Biochemist: What kind of surface does the binder cover on the target, the ribonuclease VapC?

Structural biologist: A patch of helices and adjoining loops, where hydrophobic side chains lie among polar and charged ones. Every structure and binding outcome here is predicted, and none is measured.

Biochemist: The target sequence is MNSVVLDTSVVIKWLNQSSEENIDKADEIMEAALRGKIKLFAPELARYECGNVLLKGKKMNPSEAQIVLGTAYALPITFISESEDMAKETFEIAFGMGITYYDAAFLCLAKKIDATLVTENIKHQAESKGIKVVSLSEYIVVS

The starting design, a 67-residue minibinder, is MEKEEFIERMAKLWEEIRSSKKLNPEDRIILMVKLRRFLRKVLGRYDPEEAEEDLAEFKEELKRLKQ

Predicted structure:
């Protein structure tokens, strides 16, 4: 069973915050996880990024927020807390690639659990570091 | 009915699904996903008659799954 790390840009698709692009692919990934074909992971950081995107994006009334945030928390996603070892490696990845610590945290998790990172924003440098990254539009669920 | 009021009704239904002891975990998540898709449709284009028909269909599925 394949493990997948979800970038915040993918989780947001289920929160209706971005464009309508690739929503069908995001829904396919979620349904596959519900059927046990793949395991979904994300850094705990992603919860805060989603909340912040919703707050700073489109105005959302409490009823919309209840449904949207509640759905995100109900999804079969295992959220991983940062350890000291992960923090050190995250820093090394961020420094070496010239990216933010937050972005590197997703890559670090994907590397640590031997998972594919699925994202809307491909960072081609990650493949040279041995971390598999696939765009949401090109990801194919493998059972 | 106003879009905002309809969304409030959807939020109450969300809480019913979340708190239901009669739904198995897989059905609960499937219904939550369907309700999110329904919310996306309502936010994109709100037609009150279509929305009421969709909600009625959703409630019938919920009732059937609560065995």
């Amino acid at each position: 069973m394949n493990s997948v790390v979800l970038d915040t840009s993918v989780v947001i698709k289920w929160l209706n915050q971005s464009s309508e692009e690739n929503i069908d692919k995001a829904d396919e990934i979620m349904e596959a996880a519900l059927r046990g074909k793949i395991k979904l992971f994300a850094p705990e950081l992603a919860r805060y990024e989603c909340g912040n995107v919703l707050l700073k994006g489109k105005k959302m009334n409490p009823s919309e927020a209840q449904i949207v945030l509640g759905t995100a928390y109900a999804l079969p996603i295992t959220f991983i807390s940062e350890s000291e070892d992960m923090a050190k490696e995250t820093f090394e990845i961020a420094f070496g690639m010239g990216i933010t610590y937050y972005d590197a945290a997703f890559l670090c998790l994907a590397k640590k659990i031997d998972a594919t990172l699925v994202t809307e924003n491909i960072k081609h440098q990650a493949e040279s570091k041995g971390i598999k990254v696939v765009s949401l539009s090109e990801y194919i669920v493998v059972s | 009915m106003e879009k905002e009021e309809f969304i409030e009704r959807m939020a109450k239904l969300w809480e019913e699904i979340r708190s239901s002891k009669k739904l198995n975990p897989e059905d609960r998540i499937i219904l939550m996903v369907k309700l999110r898709r329904f919310l996306r449709k309502v936010l994109g284009r709100y037609d009150p008659e279509e929305a009421e028909e969709d909600l009625a269909e959703f409630k019938e599925e919920l009732k059937r799954l609560k065995q």

With that as our reference, does A11M in the binder's first helix make the association less stable?

Structural biologist: No, predicted stability is about the same. Neither the starting design nor this variant settles into a reliable position on the target, so we learn little about the longer side chain. The reference stands.

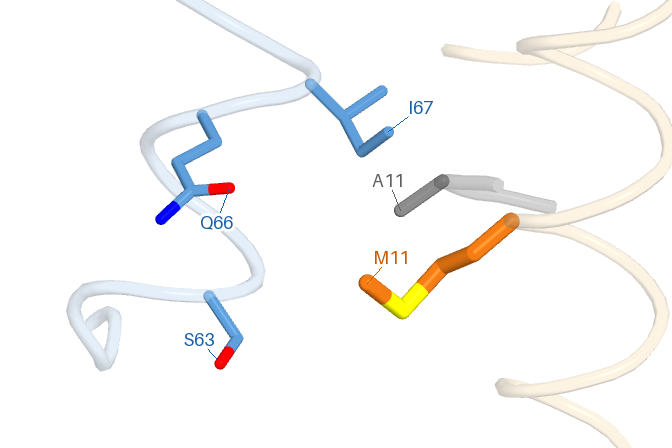
A11M near target S63, Q66 and I67, with the old side chain in gray, the new one in orange and target residues in blue. Each close-up shows one of several predicted models, with close polar atoms joined by dashes; the text goes by what most predictions agree on, which may be fewer bonds.

Biochemist: Is complex formation favoured or disfavoured by A11V/I29Q?

Structural biologist: Disfavoured, in the prediction. Binder position 11 gains a branched side chain, and position 29, in the second helix, turns polar. With no dependable binding mode before or after, contacts cannot explain the decline. Neither substitution is kept.

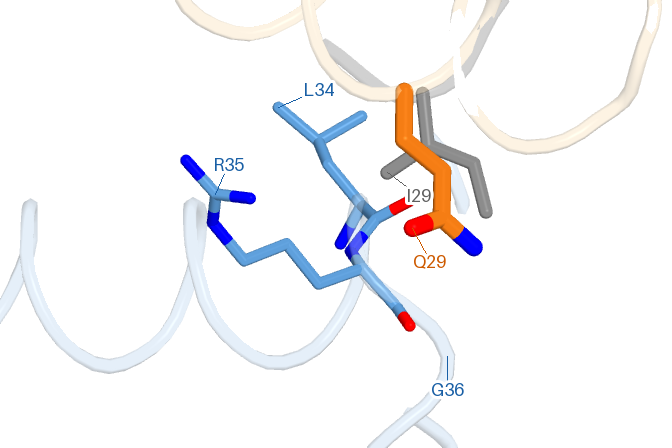
I29Q near target L34, R35 and G36, with the old binder laid onto the new pose.

Biochemist: Consider E26D/R40V, both in the second helix. Does it raise, lower or preserve binding?

Structural biologist: It raises predicted binding greatly, and this variant becomes the reference. A defined complex appears, with binder D26 against target L34 and binder V40 against target S18. Replacing a long, charged arginine with a compact valine may let the helix sit closer to that target loop. But the glutamate is shortened at the same time, so neither substitution can take the credit alone.

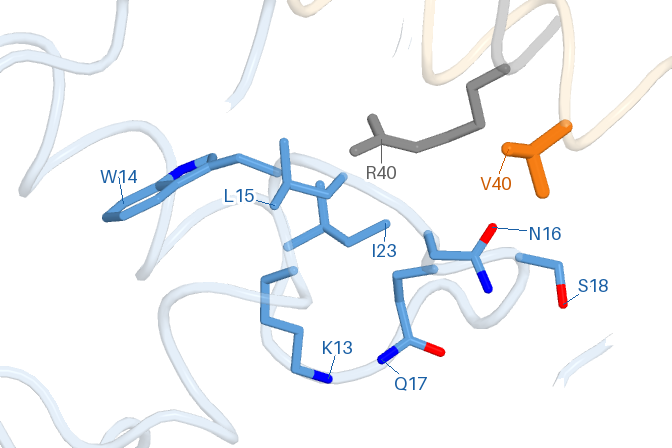
R40V beside target residues K13 through S18 and I23.

Biochemist: Does W14N in the binder give the target a stronger partner than this reference?

Structural biologist: No, a far weaker one is predicted. The binder's W14, in the first helix, lies against target I67 and G70 and hydrogen-bonds to target T71. With asparagine, the complex is no longer well defined. Glycine leaves room on a helix surface for a broad ring, and asparagine, although it can hydrogen-bond, probably cannot cover that space. The tryptophan stays.

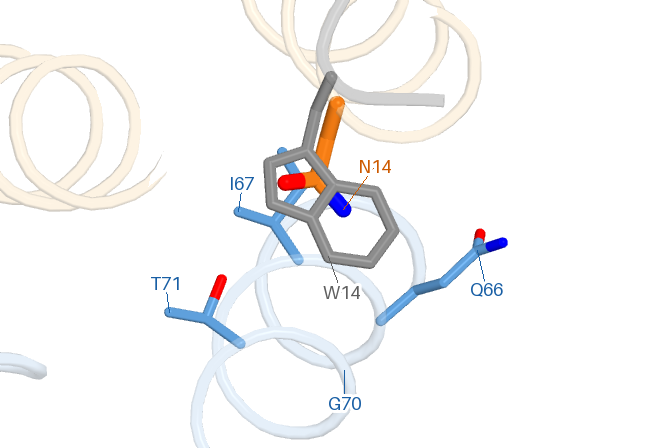
W14N near target Q66, I67, G70 and T71, with the variant laid onto the earlier design's pose.

Biochemist: Does R36I/L43Q, in the second helix, make the association less stable?

Structural biologist: Yes, the modelled association is much less stable, so both are dropped. Binder R36 lies along target L15, I67 and V68, hydrogen-bonds to N16 and the L15 backbone, and forms a salt bridge with E64. Isoleucine touches target L15, V68 and T71 but makes none of those polar links. Binder L43 only grazes target E64, whereas glutamine meets K59 and M60. The first helix also loses contact with target N61 and S63, though binder L39 gains I67. Either substitution could be responsible.

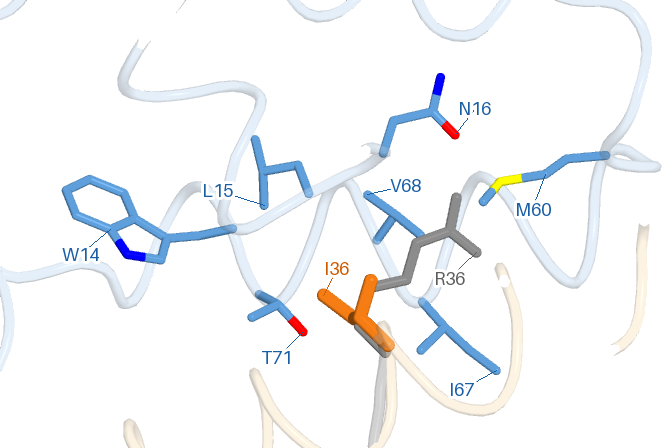
R36I among target L15, N16, I67, V68 and T71.

Biochemist: Is complex formation favoured or disfavoured by V33L/V40L?

Structural biologist: Strongly disfavoured, as computed. Binder V33 rests against the target's W14 and M30, and binder V40 against target S18. With leucine at both, no trustworthy arrangement emerges. The longer side chains may crowd a close fit at one site or both, and we keep the valines.

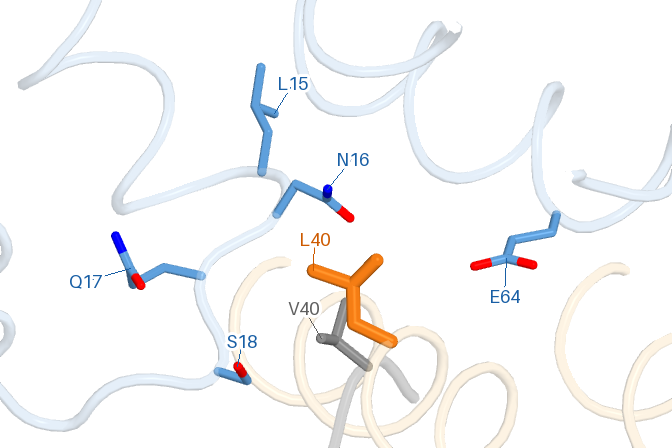
V40L near target L15, N16, Q17 and S18, with the variant laid onto the earlier design's pose.

Biochemist: Consider A11E. What does it do to binding?

Structural biologist: It lowers predicted binding sharply. Binder A11 now sits against target I67, and with glutamate the binder has no clear placement. A larger, charged group is probably hard to accommodate against that hydrophobic side chain. Alanine remains.

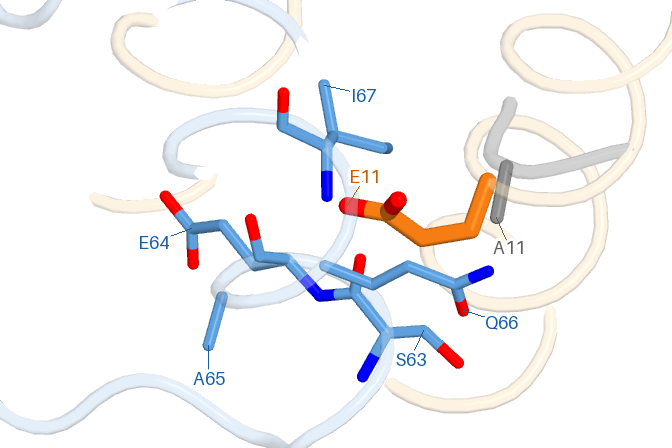
A11E near target residues S63 through I67, with the variant laid onto the earlier design's pose.

Biochemist: Does R36T give the target a stronger partner?

Structural biologist: Yes, a stronger one by prediction, and it becomes the reference. Threonine gives up the arginine's salt bridge and hydrogen bonds, but keeps contact with target L15 and V68 and adds a hydrogen bond to T71. Next door, binder R37 gains contact with target W14, N16 and Q17, while binder I7 leaves N61, S63 and E64. I infer that a small residue lets the second helix settle in. The earlier isoleucine touches the same target residues without a hydroxyl for T71, which may matter, though L43Q clouds that comparison.

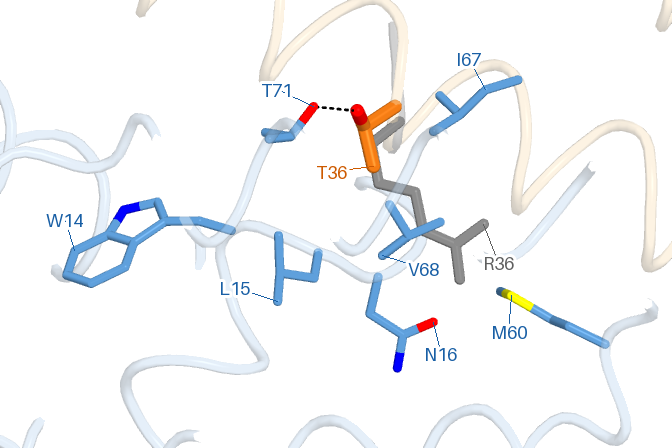
R36T among target L15, N16, I67, V68 and T71.

Biochemist: Does I29V make the association less stable?

Structural biologist: No, computed stability hardly changes. Binder I29 only brushes target M30, L34, A74 and P76, while valine rests against L34. Either branched hydrophobic residue seems adequate for this loose contact, and the reference keeps isoleucine.

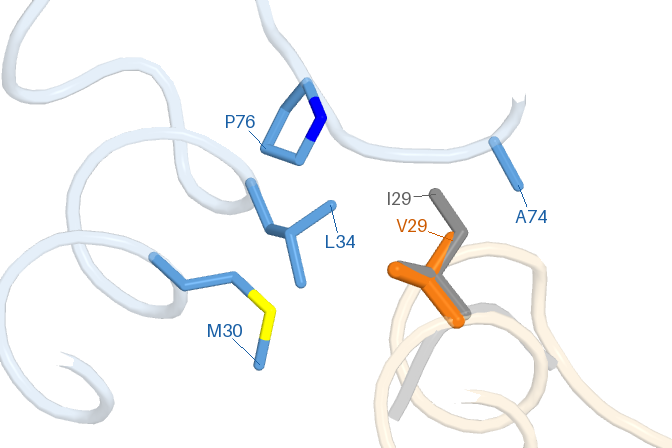
I29V near target M30, L34, A74 and P76.

Biochemist: Is complex formation favoured or disfavoured by L43F?

Structural biologist: Neither; predicted formation is essentially unaffected. Binder L43 lies against target M60 and E64 in the current reference, and phenylalanine does the same, with binder V40 now reaching M60 too. There appears to be room for a ring but no reward for it, so leucine stays.

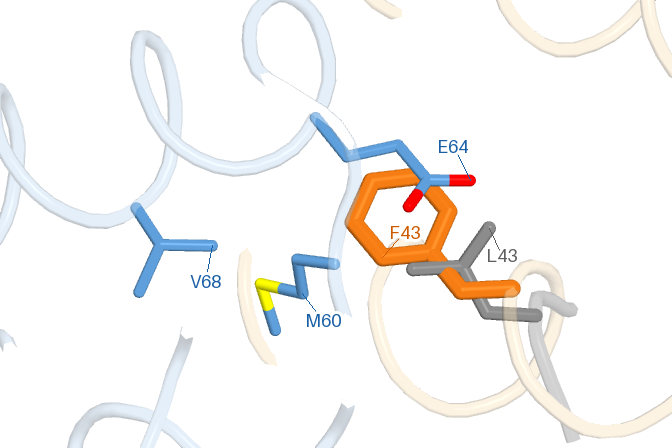
L43F beside target M60, E64 and V68.

Biochemist: Consider I30R/V33I. Does it raise, lower or preserve binding?

Structural biologist: It preserves it in the model, leaving the reference unchanged. At binder position 30, arginine keeps isoleucine's contact with target L34 and adds a salt bridge to E31, but comes near the target's positively charged R35. At 33, isoleucine keeps valine's contacts with target W14 and M30 and reaches L75. Binder I29 gains target L34, while binder R37 loses N16 and Q17 and binder V40 loses Q17. The gains and losses may cancel.

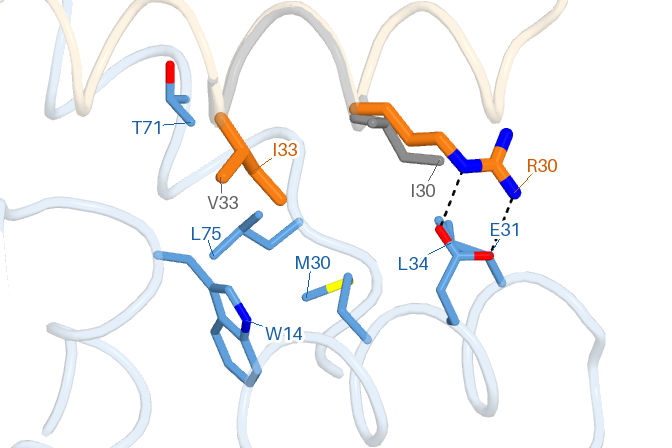
I30R/V33I near target W14, M30, E31, L34 and L75.

Biochemist: Does W14E/M32V give the target a stronger partner?

Structural biologist: No, it is expected to be weaker, and we keep neither. Glutamate only skims target I67 and T71, losing the tryptophan's hydrogen bond and its cover over G70. Binder M32, in the second helix, lies across target T71 and A74, whereas valine hardly reaches T71. New links elsewhere, including a salt bridge from binder K3 to target E64, do not compensate. Both substitutions strip hydrophobic surface from the same target helix, which fits the W14N result, although their shares cannot be separated.

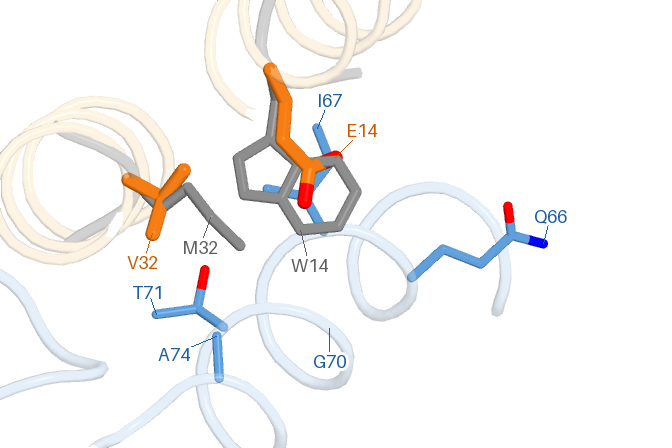
W14E/M32V facing target Q66, I67, G70, T71 and A74.

Biochemist: Does M32F/L39K make the association less stable?

Structural biologist: Yes, far less stable in the prediction, so the reference holds. Phenylalanine keeps methionine's contacts with target T71 and A74, and its backbone hydrogen-bonds to T71. Binder L39 touches target I67; lysine does too, while also meeting E64 and hydrogen-bonding to the backbone of S63 and E64. These contacts do not explain the loss. Burying a charge or fitting a rigid ring might be costly.

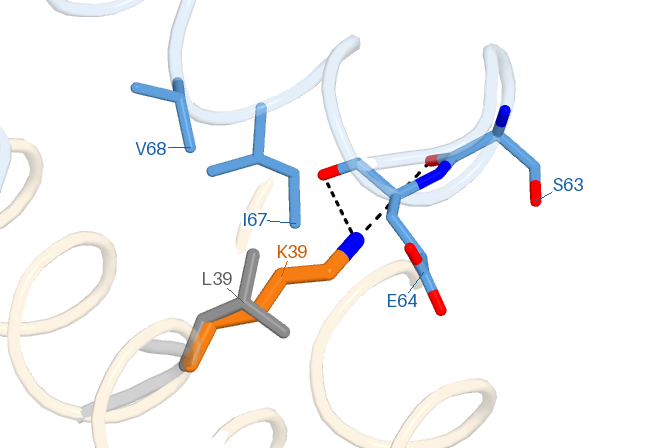
L39K beside target S63, E64, I67 and V68.

Biochemist: Is complex formation favoured or disfavoured by R37H/V40I?

Structural biologist: Disfavoured, according to the model, and the pair is set aside. Binder R37 hydrogen-bonds to the backbone of target K13, runs along W14, N16, Q17 and I23, and forms a salt bridge with D27. Histidine keeps only the K13 and W14 interactions. Isoleucine at binder position 40 meets target N16 and Q17 just as valine does. Binder V33 also loses target M30, and binder T36 fits less closely against T71. Losing arginine's reach and charge is a plausible cause, but the extra bulk at 40 may contribute.

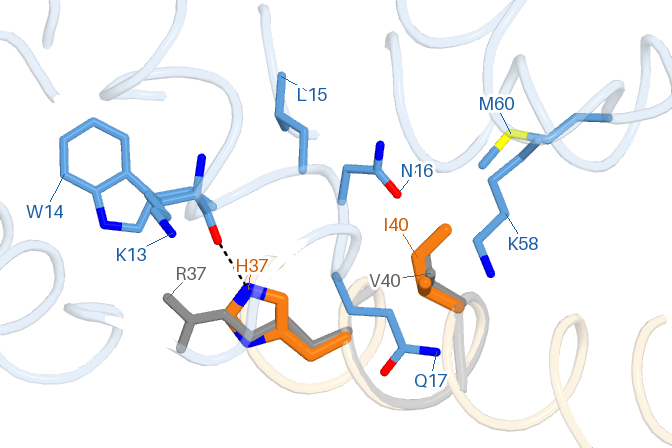
R37H/V40I near target K13, W14, L15, N16 and Q17.

Biochemist: Consider D26Y. What happens to binding?

Structural biologist: Predicted binding is preserved. Tyrosine keeps aspartate's contact with target L34, and also lies against R35 and hydrogen-bonds to it. Binder I7 and I29 gain contacts, but binder M32 loses target T71 and binder L43 loses M60. A negative charge therefore seems unnecessary at 26, though with no net gain the aspartate stays.

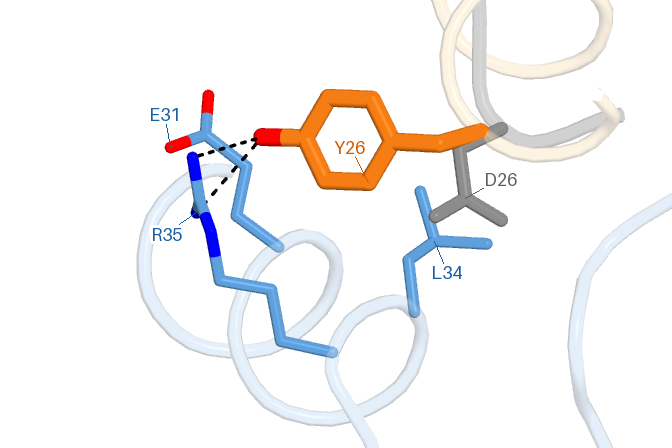
D26Y near target E31, L34 and R35.

Biochemist: Does M32I/R37F give the target a stronger partner?

Structural biologist: No, a much weaker one is predicted, with no convincing complex, so it is not adopted. Phenylalanine cannot reproduce binder R37's salt bridge to target D27 or its side-chain hydrogen bonding. Branched isoleucine may also lie across target T71 and A74 less well than flexible methionine.

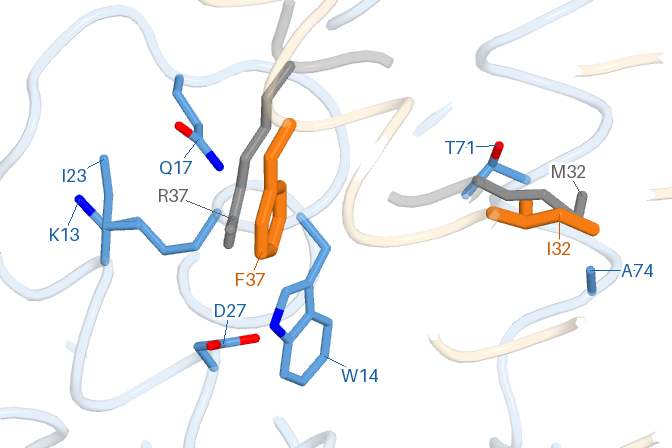
M32I/R37F near target K13, W14, Q17, I23, D27, T71 and A74.

Biochemist: Does M32K/R37F make the association less stable?

Structural biologist: Yes, the computed association is far less stable, and again the binder's placement is uncertain. Lysine has roughly methionine's reach but would bring a charge toward target T71 and A74. Sharing R37F with the previous variant casts suspicion on the lost arginine, but both also replace M32, so the cause stays open. The reference is unchanged.

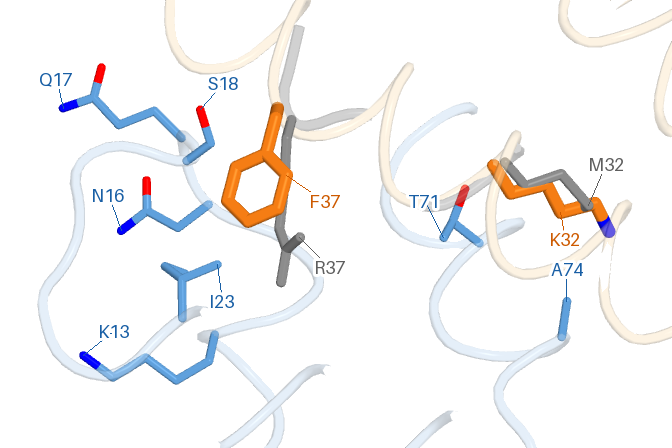
M32K/R37F near target K13, N16, Q17, I23, T71 and A74, with the variant laid onto the earlier design's pose.

Biochemist: Which design is best overall?

Structural biologist: The one carrying E26D/R36T/R40V. It is predicted to bind far better than the starting design, through a confidently modelled interface. Its sequence is MEKEEFIERMAKLWEEIRSSKKLNPDDRIILMVKLTRFLVKVLGRYDPEEAEEDLAEFKEELKRLKQ

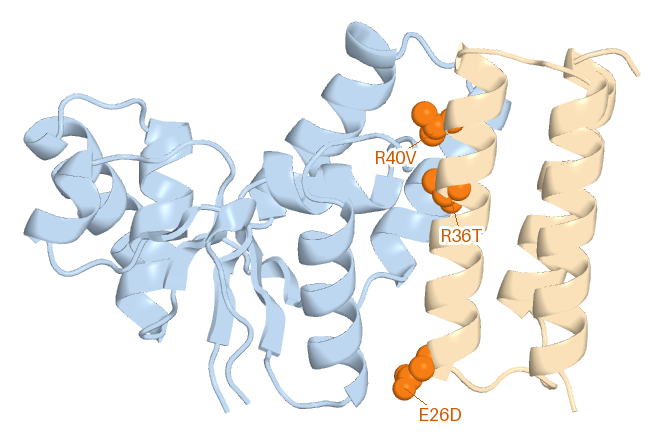
The whole final complex, with the target in pale blue, the binder in pale orange and side chains that differ from the start as orange spheres.

Biochemist: So what does this target want from a binder?

Structural biologist: The predictions favour hydrophobic cover for the target helix bearing I67, G70, T71 and A74, supplied by binder A11, W14, M32 and L39. They also favour a small hydroxyl-bearing residue at binder position 36, bonding to target T71. Single substitutions support the choices at 11, 14 and 36 most directly. Paired ones suggest keeping a long, positive arginine at 37 to reach target K13 and D27, a compact valine at 40 by the N16 and Q17 loop, and valine or isoleucine at 33 against target W14 and M30. Binder positions 26, 29, 30 and 43 tolerate some variation.

The predictions argue against glutamate at binder position 11 and against replacing the tryptophan at 14 with a smaller polar residue. More tentatively, avoid leucine at both 33 and 40, lysine at 39, and replacing M32 or R37. An added hydrogen bond or salt bridge does not by itself promise better predicted binding; the fit of the surrounding helix appears to count too.